# Shaping a nanobody against a Streptomyces MDMPI C-terminal domain

The target is an MDMPI C-terminal domain-containing protein from an unclassified Streptomyces, and the sequence used here may be just one domain of it.

Target sequence: MALPAPWPHEPARIGLHAAEGESWVLDLTASGSRVLDGRPETATGLHGPASDLLLTLHGRLSADSLRIQGDRAVLENLLSWPHLD

The binder is a 124-residue nanobody.

Starting sequence: QVQLVESGGGLVQAGGSLKVSCAASGRTSSGYIMAWFRQAPGKEREFVSGIDRGGSTEYADSVKGRFTISRDNTKNTVSLQMDSLKPEDTAVYYCAAHRLRIYGFSASILYDYWGQGTQVTVSS

Computed backbone of the complex, before any changes:
């Protein structure tokens, strides 16, 4: 099975902020995408209950039901990126 | 698409050992990261250990040196050997899986498949 396609856009960092208090920062680059160990501030973020963040990240809930921080186009790049294998 | 079933939980005395296992069925674990999380009463669920397809592992600091995660890709199972158990290890242990699009072991937001959990109780 092939590895996921590399991130095809400008490198970006996207914050995911759970209403319950936990946060994650996604670091998206052509050489690899990962969750960062730290929690640097990001210009782009998505806010809502953790369960909704999970569903949105995995393509089962529209981001319109959550609070979008910053440039929506950056978030749409993430959400349109195919979920491979 | 993936179903995860845990087994091997039970009651054990402090200082003892226990092995929990997770069987994956449905689409295979190719490209998946598999992990164990646990939740004690009144506490939030926390990461315990994870393993990727290639055998790279991560452990929570509280279990390092005591717990060993292993993976058998031919049987589609992931196991957690728990040695030197403490009452603080008492929890429901959950198996979880996520596809390798964004790499990460401990970030629960990445895991879209979860088992039902198996109880581990460590008595003094």
């Amino acid at each position: 099975m092939a590895l996921p396609a590399p991130w095809p856009h400008e490198p970006a960092r996207i914050g995911l902020h759970a209403a319950e208090g936990e946060s994650w920062v996604l670091d998206l680059t052509a050489s690899g995408s990962r969750v960062l160990d730290g929690r640097p501030e990001t210009a782009t973020g998505l806010h809502g209950p953790a369960s909704d963040l999970l569903l949105t990240l995995h393509g089962r809930l529209s981001a319109d039901s959550l609070r979008i921080q910053g440039d929506r186009a950056v978030l749409e790049n993430l959400l349109s990126w195919p979920h491979l294998d | 698409q993936v179903q995860l079933v845990e087994s091997g939980g039970g009651l054990v005395q402090a200082g003892g050992s226990l092995k929990v296992s997770c069987a994956a069925s449905g689409r295979t674990s190719s490209g998946y990261i598999m992990a164990w999380f646990r939740q004690a009463p009144g506490k939030e669920r926390e990461f315990v250990s994870g393993i990727d397809r290639g055998g790279s592992t991560e452990y929570a600091d509280s279990v390092k040196g005591r717990f060993t995660i292993s993976r058998d890709n031919t049987k589609n199972t992931v196991s957690l050997q728990m040695d030197s158990l403490k009452p603080e290890d008492t929890a429901v242990y959950y198996c979880a899986a996520h596809r390798l699009r964004i790499y990460g072991f401990s970030a629960s937001i990445l895991y879209d498949y979860w088992g039902q959990g198996t109880q581990v109780t460590v008595s003094s």

Numbering is sequential along each chain, with no antibody scheme. All structures and outcomes here are unverified computational predictions.

The site spans strands, a helix and the target's C-terminal tail. The starting nanobody reaches it through CDR3: Ile102 lies against target Leu26, Leu28, Ser33 and Arg34, while Ile109 sits among target Leu16, Trp24, Leu53, Leu54 and Leu57. Each design is made from, and compared with, the best so far, called the template.

## 1. Arg101Lys

With Arg101Lys in place, predicted binding is far weaker than for the starting template. In CDR3, Arg101 rests against target Trp81, whereas the lysine variant cannot be placed reliably on the target. Both residues are positive, so charge alone seems insufficient. Arginine's flat guanidinium group may suit the aromatic neighbour better. The template keeps arginine.

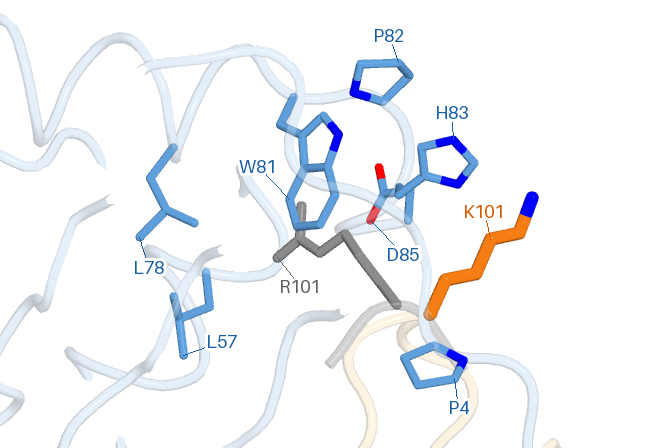
Arg101Lys near target Trp81, Pro82 and His83, with the old side chain gray, the new one orange and target residues blue. These views use one predicted model apiece and draw its polar contacts as dashes; the text goes by what most predictions agree on, which may be fewer bonds.

## 2. Gly31Asn/Asp112Leu

Gly31Asn/Asp112Leu raises the predicted affinity. In CDR1, position 31 goes from no stable contact to grazing target Ala2. In CDR3, Leu112 lies against target His58 as the aspartate did, while binder Ile109 loses target Leu57. An uncharged side chain may be easier to bury against this leucine-rich helix, though the pair does not isolate that effect. Both substitutions enter the template.

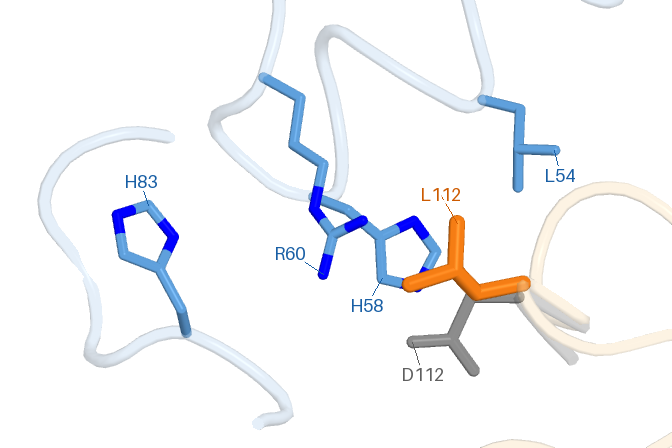
Asp112Leu beside target Leu54, His58 and Arg60.

## 3. Tyr103Gly/Tyr111Gln

As for Tyr103Gly/Tyr111Gln, this nanobody is expected to bind far more loosely, and no dependable complex emerges. In the template's CDR3, Tyr103 forms backbone-to-backbone hydrogen bonds with target Ser33 and Val35, and Tyr111 brushes target Leu54. Glycine can make the same bonds, but its flexibility may unsettle the loop. Losing the ring at 111 could also contribute.

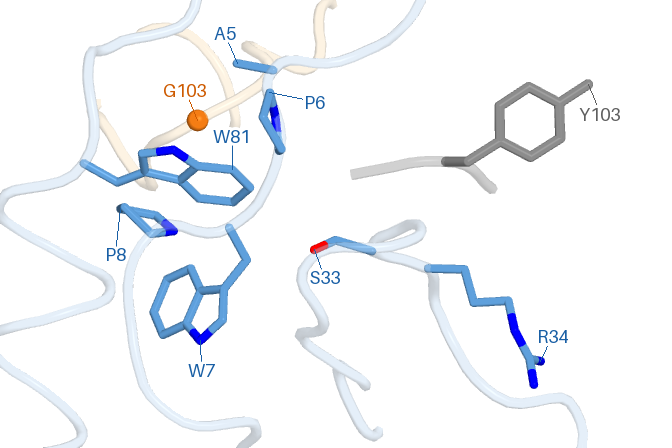
Tyr103Gly laid onto the earlier design's pose, near target Trp7, Ser33 and Arg34.

## 4. Leu100Ile/Leu112Trp

Engineered into the template, Leu100Ile/Leu112Trp greatly loosens modelled binding. CDR3 position 100 trades faint contacts with target Pro4 and Leu84 for one with His83. Trp112 reaches beyond target His58 to Leu54, Leu55 and Arg60.

Binder Arg101 gains a backbone hydrogen bond with target Ala5 but leaves Trp81, and binder Ile102 loses target Leu28. The bulky ring or the changed branching may pull the loop away from contacts that matter more.

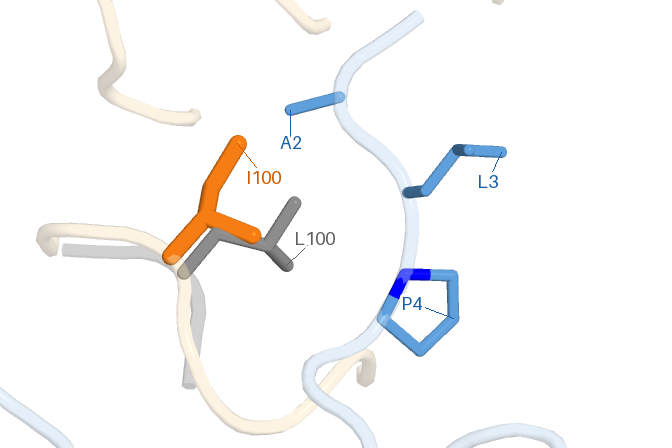
Leu100Ile near target Ala2, Leu3 and Pro4.

## 5. Gly104Ser

Under Gly104Ser, predicted affinity moves upward. Glycine at this CDR3 position has no lasting contact, but serine settles against target Val35. Binder Ile109 also gains target Ala50 and Leu57, although binder Tyr103 loses its backbone bond to target Val35 and binder Leu110 loses contact with that valine. A small side chain may fill a gap or steady the loop in this template. Ser104 is carried forward.

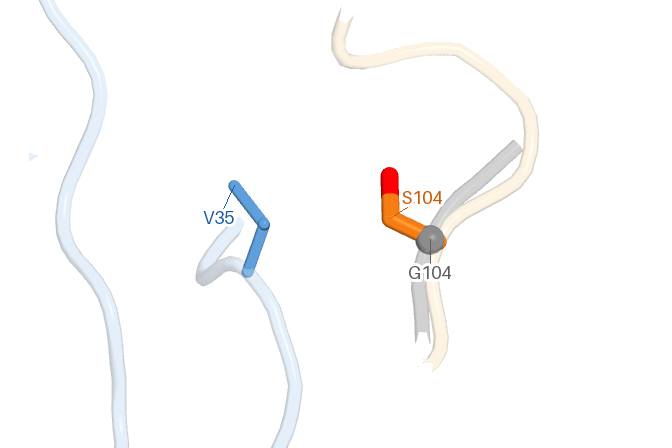
Gly104Ser beside target Val35.

## 6. Asp52Ile/Arg101Asn

With Asp52Ile/Arg101Asn, computed binding is weaker than the template's. CDR2 position 52 merely shifts a light touch from target Met1 to Ala2. Arg101 lies against target Trp81 and Pro82 and hydrogen-bonds to both backbones. Asparagine keeps only the Trp81 contact and the Pro82 bond.

Binder Leu100 and Leu112 gain contacts, but Ile102 loses target Leu28 and Trp81, and Ile109 loses target Leu57. As with lysine, the replacement may lack arginine's combination of reach, flat surface and hydrogen-bond donors, though Ile52 could share the blame.

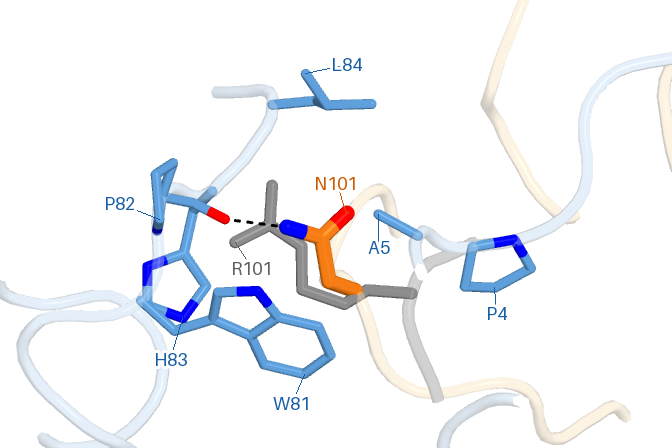
Arg101Asn beside target Trp81, Pro82 and His83.

## 7. Leu100Arg/Tyr111Val

Leu100Arg/Tyr111Val sharply lowers the predicted affinity and leaves the binding position uncertain. In the template, these CDR3 residues only skim the target, Leu100 at Ala2 and Tyr111 at Leu54. Such light contacts do not explain the loss, so one or both residues may help shape the loop.

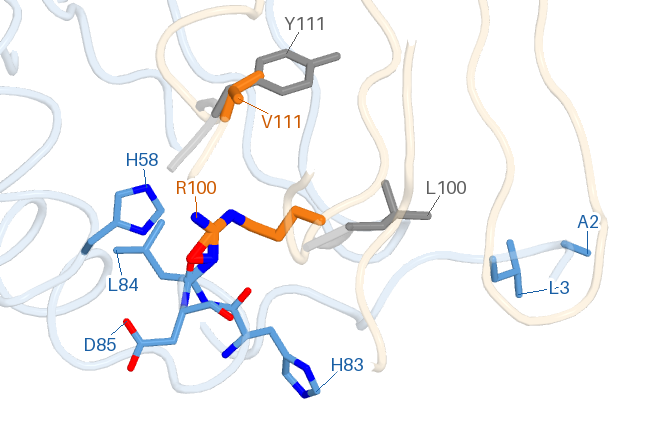
Leu100Arg/Tyr111Val, with target Ala2, His58 and Leu84 among the residues drawn.

## 8. His98Tyr/Tyr103His

Turning to His98Tyr/Tyr103His, the nanobody is predicted to bind more tightly. CDR3 position 98, previously without a stable contact, now grazes target His58. His103 retains tyrosine's backbone bond with target Ser33.

The larger changes are nearby: binder Leu100, Arg101 and Leu110 gain target His58, Leu84 and Val35 respectively, while Ile102 loses target Trp81 and Ile109 loses target Leu57. This suggests a reseated loop, with neither substitution separately responsible as far as we can tell. Both join the template.

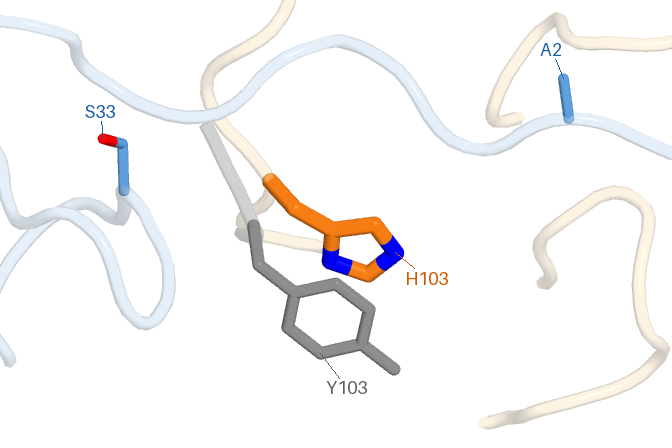
Tyr103His near target Ala2 and Ser33.

## 9. Arg53Lys/Leu100Val

Adding Arg53Lys/Leu100Val loosens modelled binding. In CDR2, Arg53 lies against target Met1, a contact lysine does not hold. Val100 gives up leucine's contact with target His58 and only brushes Pro4.

Binder Arg101 swaps its hydrogen bond to the target's Pro82 backbone for bonds to Leu57 and Trp81, and loses Leu84. Binder Ile102 regains target Trp81, but Leu110 loses target Val35. Both replacements are shorter and may simply fail to reach their partners.

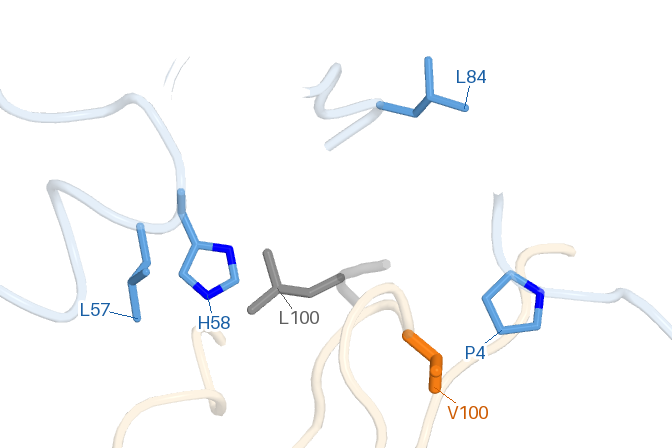
Leu100Val near target Pro4, Leu57, His58 and Leu84.

## 10. Tyr98Phe/Leu112Ile

Under Tyr98Phe/Leu112Ile, expected affinity falls steeply, and no reliable binding arrangement is found. The template's Tyr98 grazes target His58, and its Leu112 rests on target Leu54 and His58. Both changes look conservative, but one removes a hydroxyl and the other moves a branch next to the backbone. Either could spoil the fit against the helix.

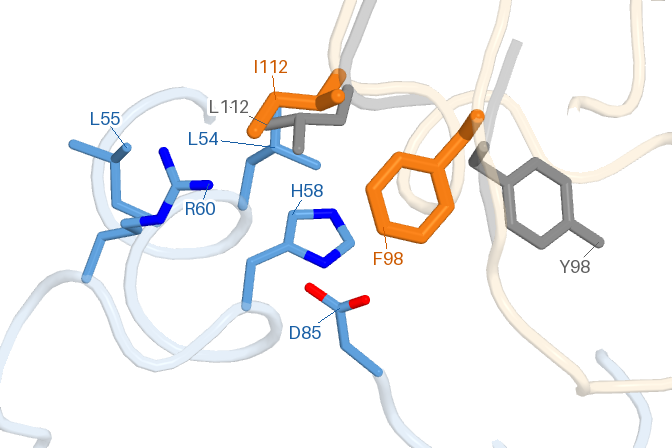
Tyr98Phe/Leu112Ile near target Leu54, His58 and Arg60.

## 11. Asn31Tyr

With Asn31Tyr in place, predicted binding is about the same as the template's. Neither residue keeps a steady hold on the target, which probably explains the tolerance at this CDR1 position. Elsewhere, binder Leu100 and His103 gain contacts while Arg99 and Tyr113 lose some, with no clear net effect. Asn31 stays.

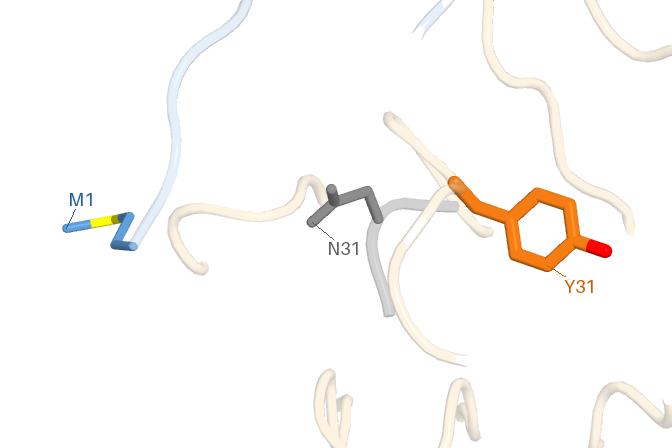
Asn31Tyr with target Met1.

## 12. Ser104Leu

Ser104Leu brings a large drop in computed affinity. Serine sits against target Val35, whereas leucine reaches target Leu26, Ser33 and Arg34, all partners of binder Ile102. Ile102 in turn loses target Leu26 and Leu28, and binder Arg101 loses its bond to the target's Pro82 backbone.

New contacts, including a hydrogen bond from binder Ser108 to target Trp24, do not compensate. The larger side chain appears to crowd its neighbour out of a good hydrophobic site.

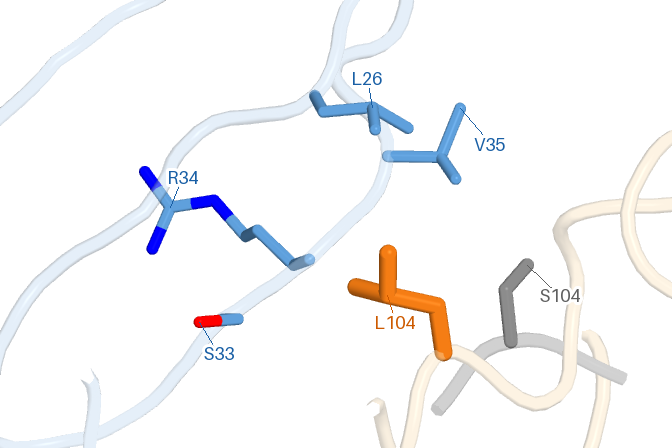
Ser104Leu beside target Leu26, Ser33, Arg34 and Val35.

## 13. Ala107Leu/Leu112Phe

In the case of Ala107Leu/Leu112Phe, the nanobody is expected to bind much more loosely and cannot be positioned with confidence. In the template's CDR3, Ala107 meets target Val35 and Leu112 meets target Leu54 and His58. Both substitutions add bulk where contact is already close, so crowding at either position is plausible.

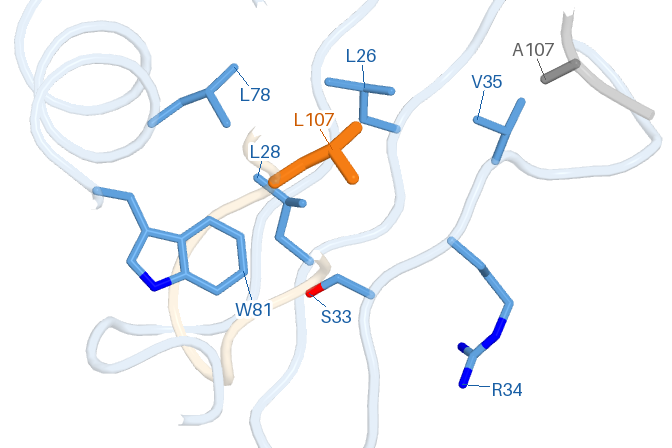
Ala107Leu laid onto the earlier design's pose, near target Leu26, Leu28 and Val35.

## 14. Ser104Gly/Leu112Asp

Built into the template, Ser104Gly/Leu112Asp greatly weakens predicted binding. Both positions return to their starting residues. Gly104 lets go of target Val35, and Asp112 exchanges contacts with target Leu54 and His58 for a salt bridge to Arg60.

Binder Tyr113 loses its hydrogen bond to that arginine, and binder Ile102 and Ile109 lose target Leu28 and Leu16. The salt bridge, even with new contacts between binder Arg101 and the target's tail, seems a poor trade for this packing.

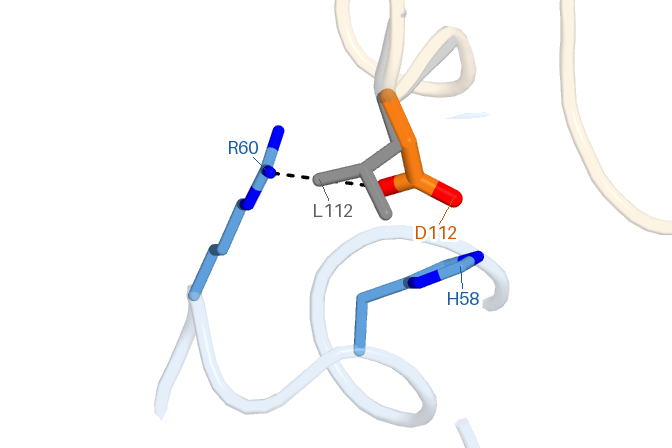
Leu112Asp beside target His58 and Arg60, with the old binder laid onto the new pose.

## 15. Arg99Ser/Tyr113Asn

Under Arg99Ser/Tyr113Asn, modelled affinity moves far downward, with no trustworthy complex. In the template's CDR3, Arg99 lies along target Leu84 and hydrogen-bonds to its backbone, while Tyr113 hydrogen-bonds to target Arg60. The replacements are polar but probably too short to bridge those gaps. Their separate costs are unknown.

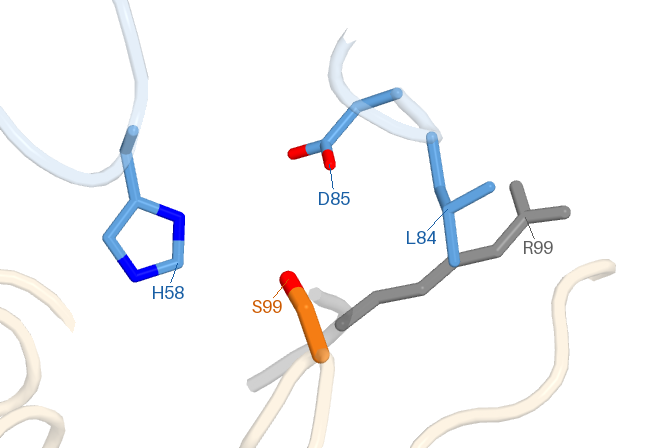
Arg99Ser laid onto the earlier design's pose, near target His58, Leu84 and Asp85.

## 16. Leu100Tyr/Ile102Thr

With Leu100Tyr/Ile102Thr, predicted binding is much weaker than the template's. Position 100 moves from target His58 to Leu84. Thr102 keeps only target Ser33, surrendering Leu26, Leu28 and Arg34, as might be expected when a smaller, polar residue faces leucines.

Binder Ile109 and Leu110 also lose target Leu16 and Val35, and binder Glu44 approaches the like-charged target Glu22. Lost hydrophobic contact is a likely cause, though either substitution could drive it.

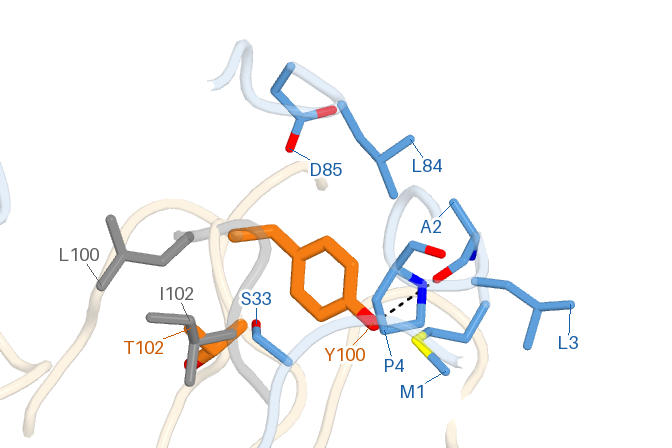
Leu100Tyr/Ile102Thr near target Pro4, Ser33 and Leu84.

## 17. Ser104Gly

Ser104Gly alone leaves the predicted affinity essentially unchanged. Glycine only brushes target Val35, but binder His103 gains a backbone bond to that valine and binder Leu100 gains target Leu57, perhaps offsetting binder Ile109's loss of target Leu16. Ser104 stays.

Serine's advantage in design 5 thus seems to depend on the surrounding loop. This result also points to Leu112Asp as the main liability in design 14, at least alongside Gly104.

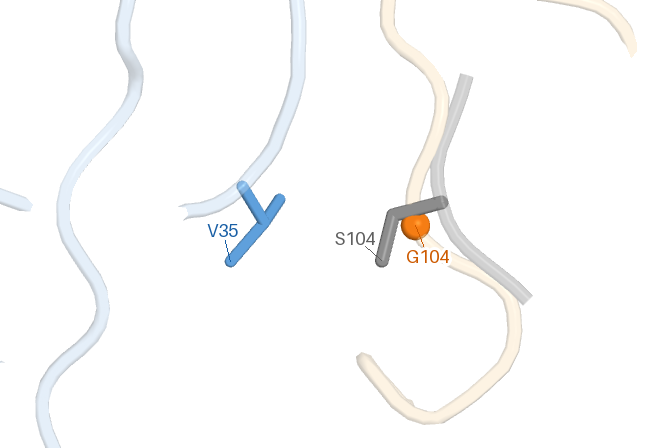
Ser104Gly beside target Val35.

## What the predictions favor

The best is design 8, which carries Gly31Asn/His98Tyr/Tyr103His/Gly104Ser/Asp112Leu. It is predicted to bind far better than the starting nanobody, with a confidently modelled interface.

Final sequence: QVQLVESGGGLVQAGGSLKVSCAASGRTSSNYIMAWFRQAPGKEREFVSGIDRGGSTEYADSVKGRFTISRDNTKNTVSLQMDSLKPEDTAVYYCAAYRLRIHSFSASILYLYWGQGTQVTVSS

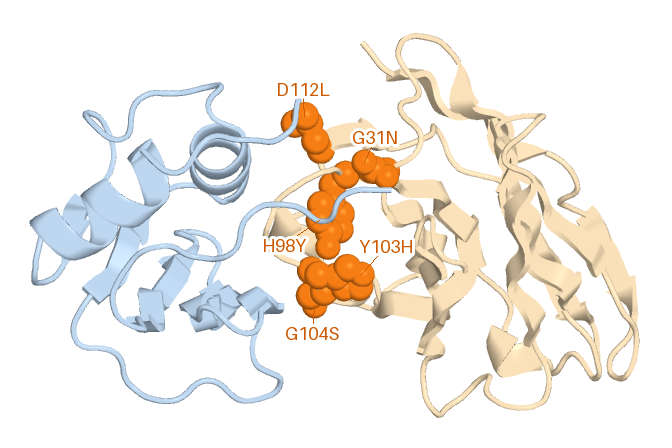
The final complex, with the target pale blue, the binder pale orange and side chains that differ from the start as orange spheres.

The predictions favor a CDR3 anchored by aliphatic side chains. Binder Ile102 covers target Leu26 and Leu28, and Ile109 sits among target Leu16, Trp24, Ala50, Leu53 and Leu54. Binder Leu110 touches target Val35 and hydrogen-bonds to His58 through its own backbone. Leucine is preferred at binder positions 100 and 112, beside target His58, although every alternative was tried with a second substitution.

Long polar side chains suit the edges: binder Arg101 at target Trp81, Pro82 and Leu84, Arg99 at target Leu84, Tyr113 at target Arg60, and CDR2's Arg53 at target Met1. Binder position 103 bonds to target Ser33 through its backbone, with histidine favored in combination with Tyr98. Near target Val35, the models favor small residues: serine or glycine at binder position 104 and, less certainly, alanine at 107.

The changes to avoid are lysine at 101, bulk at 104, aspartate at 112 and, more tentatively, a polar residue at 102 or a large ring at 112. Here, a new contact is rarely predicted to pay off when it costs Ile102 its hold on the target's leucines.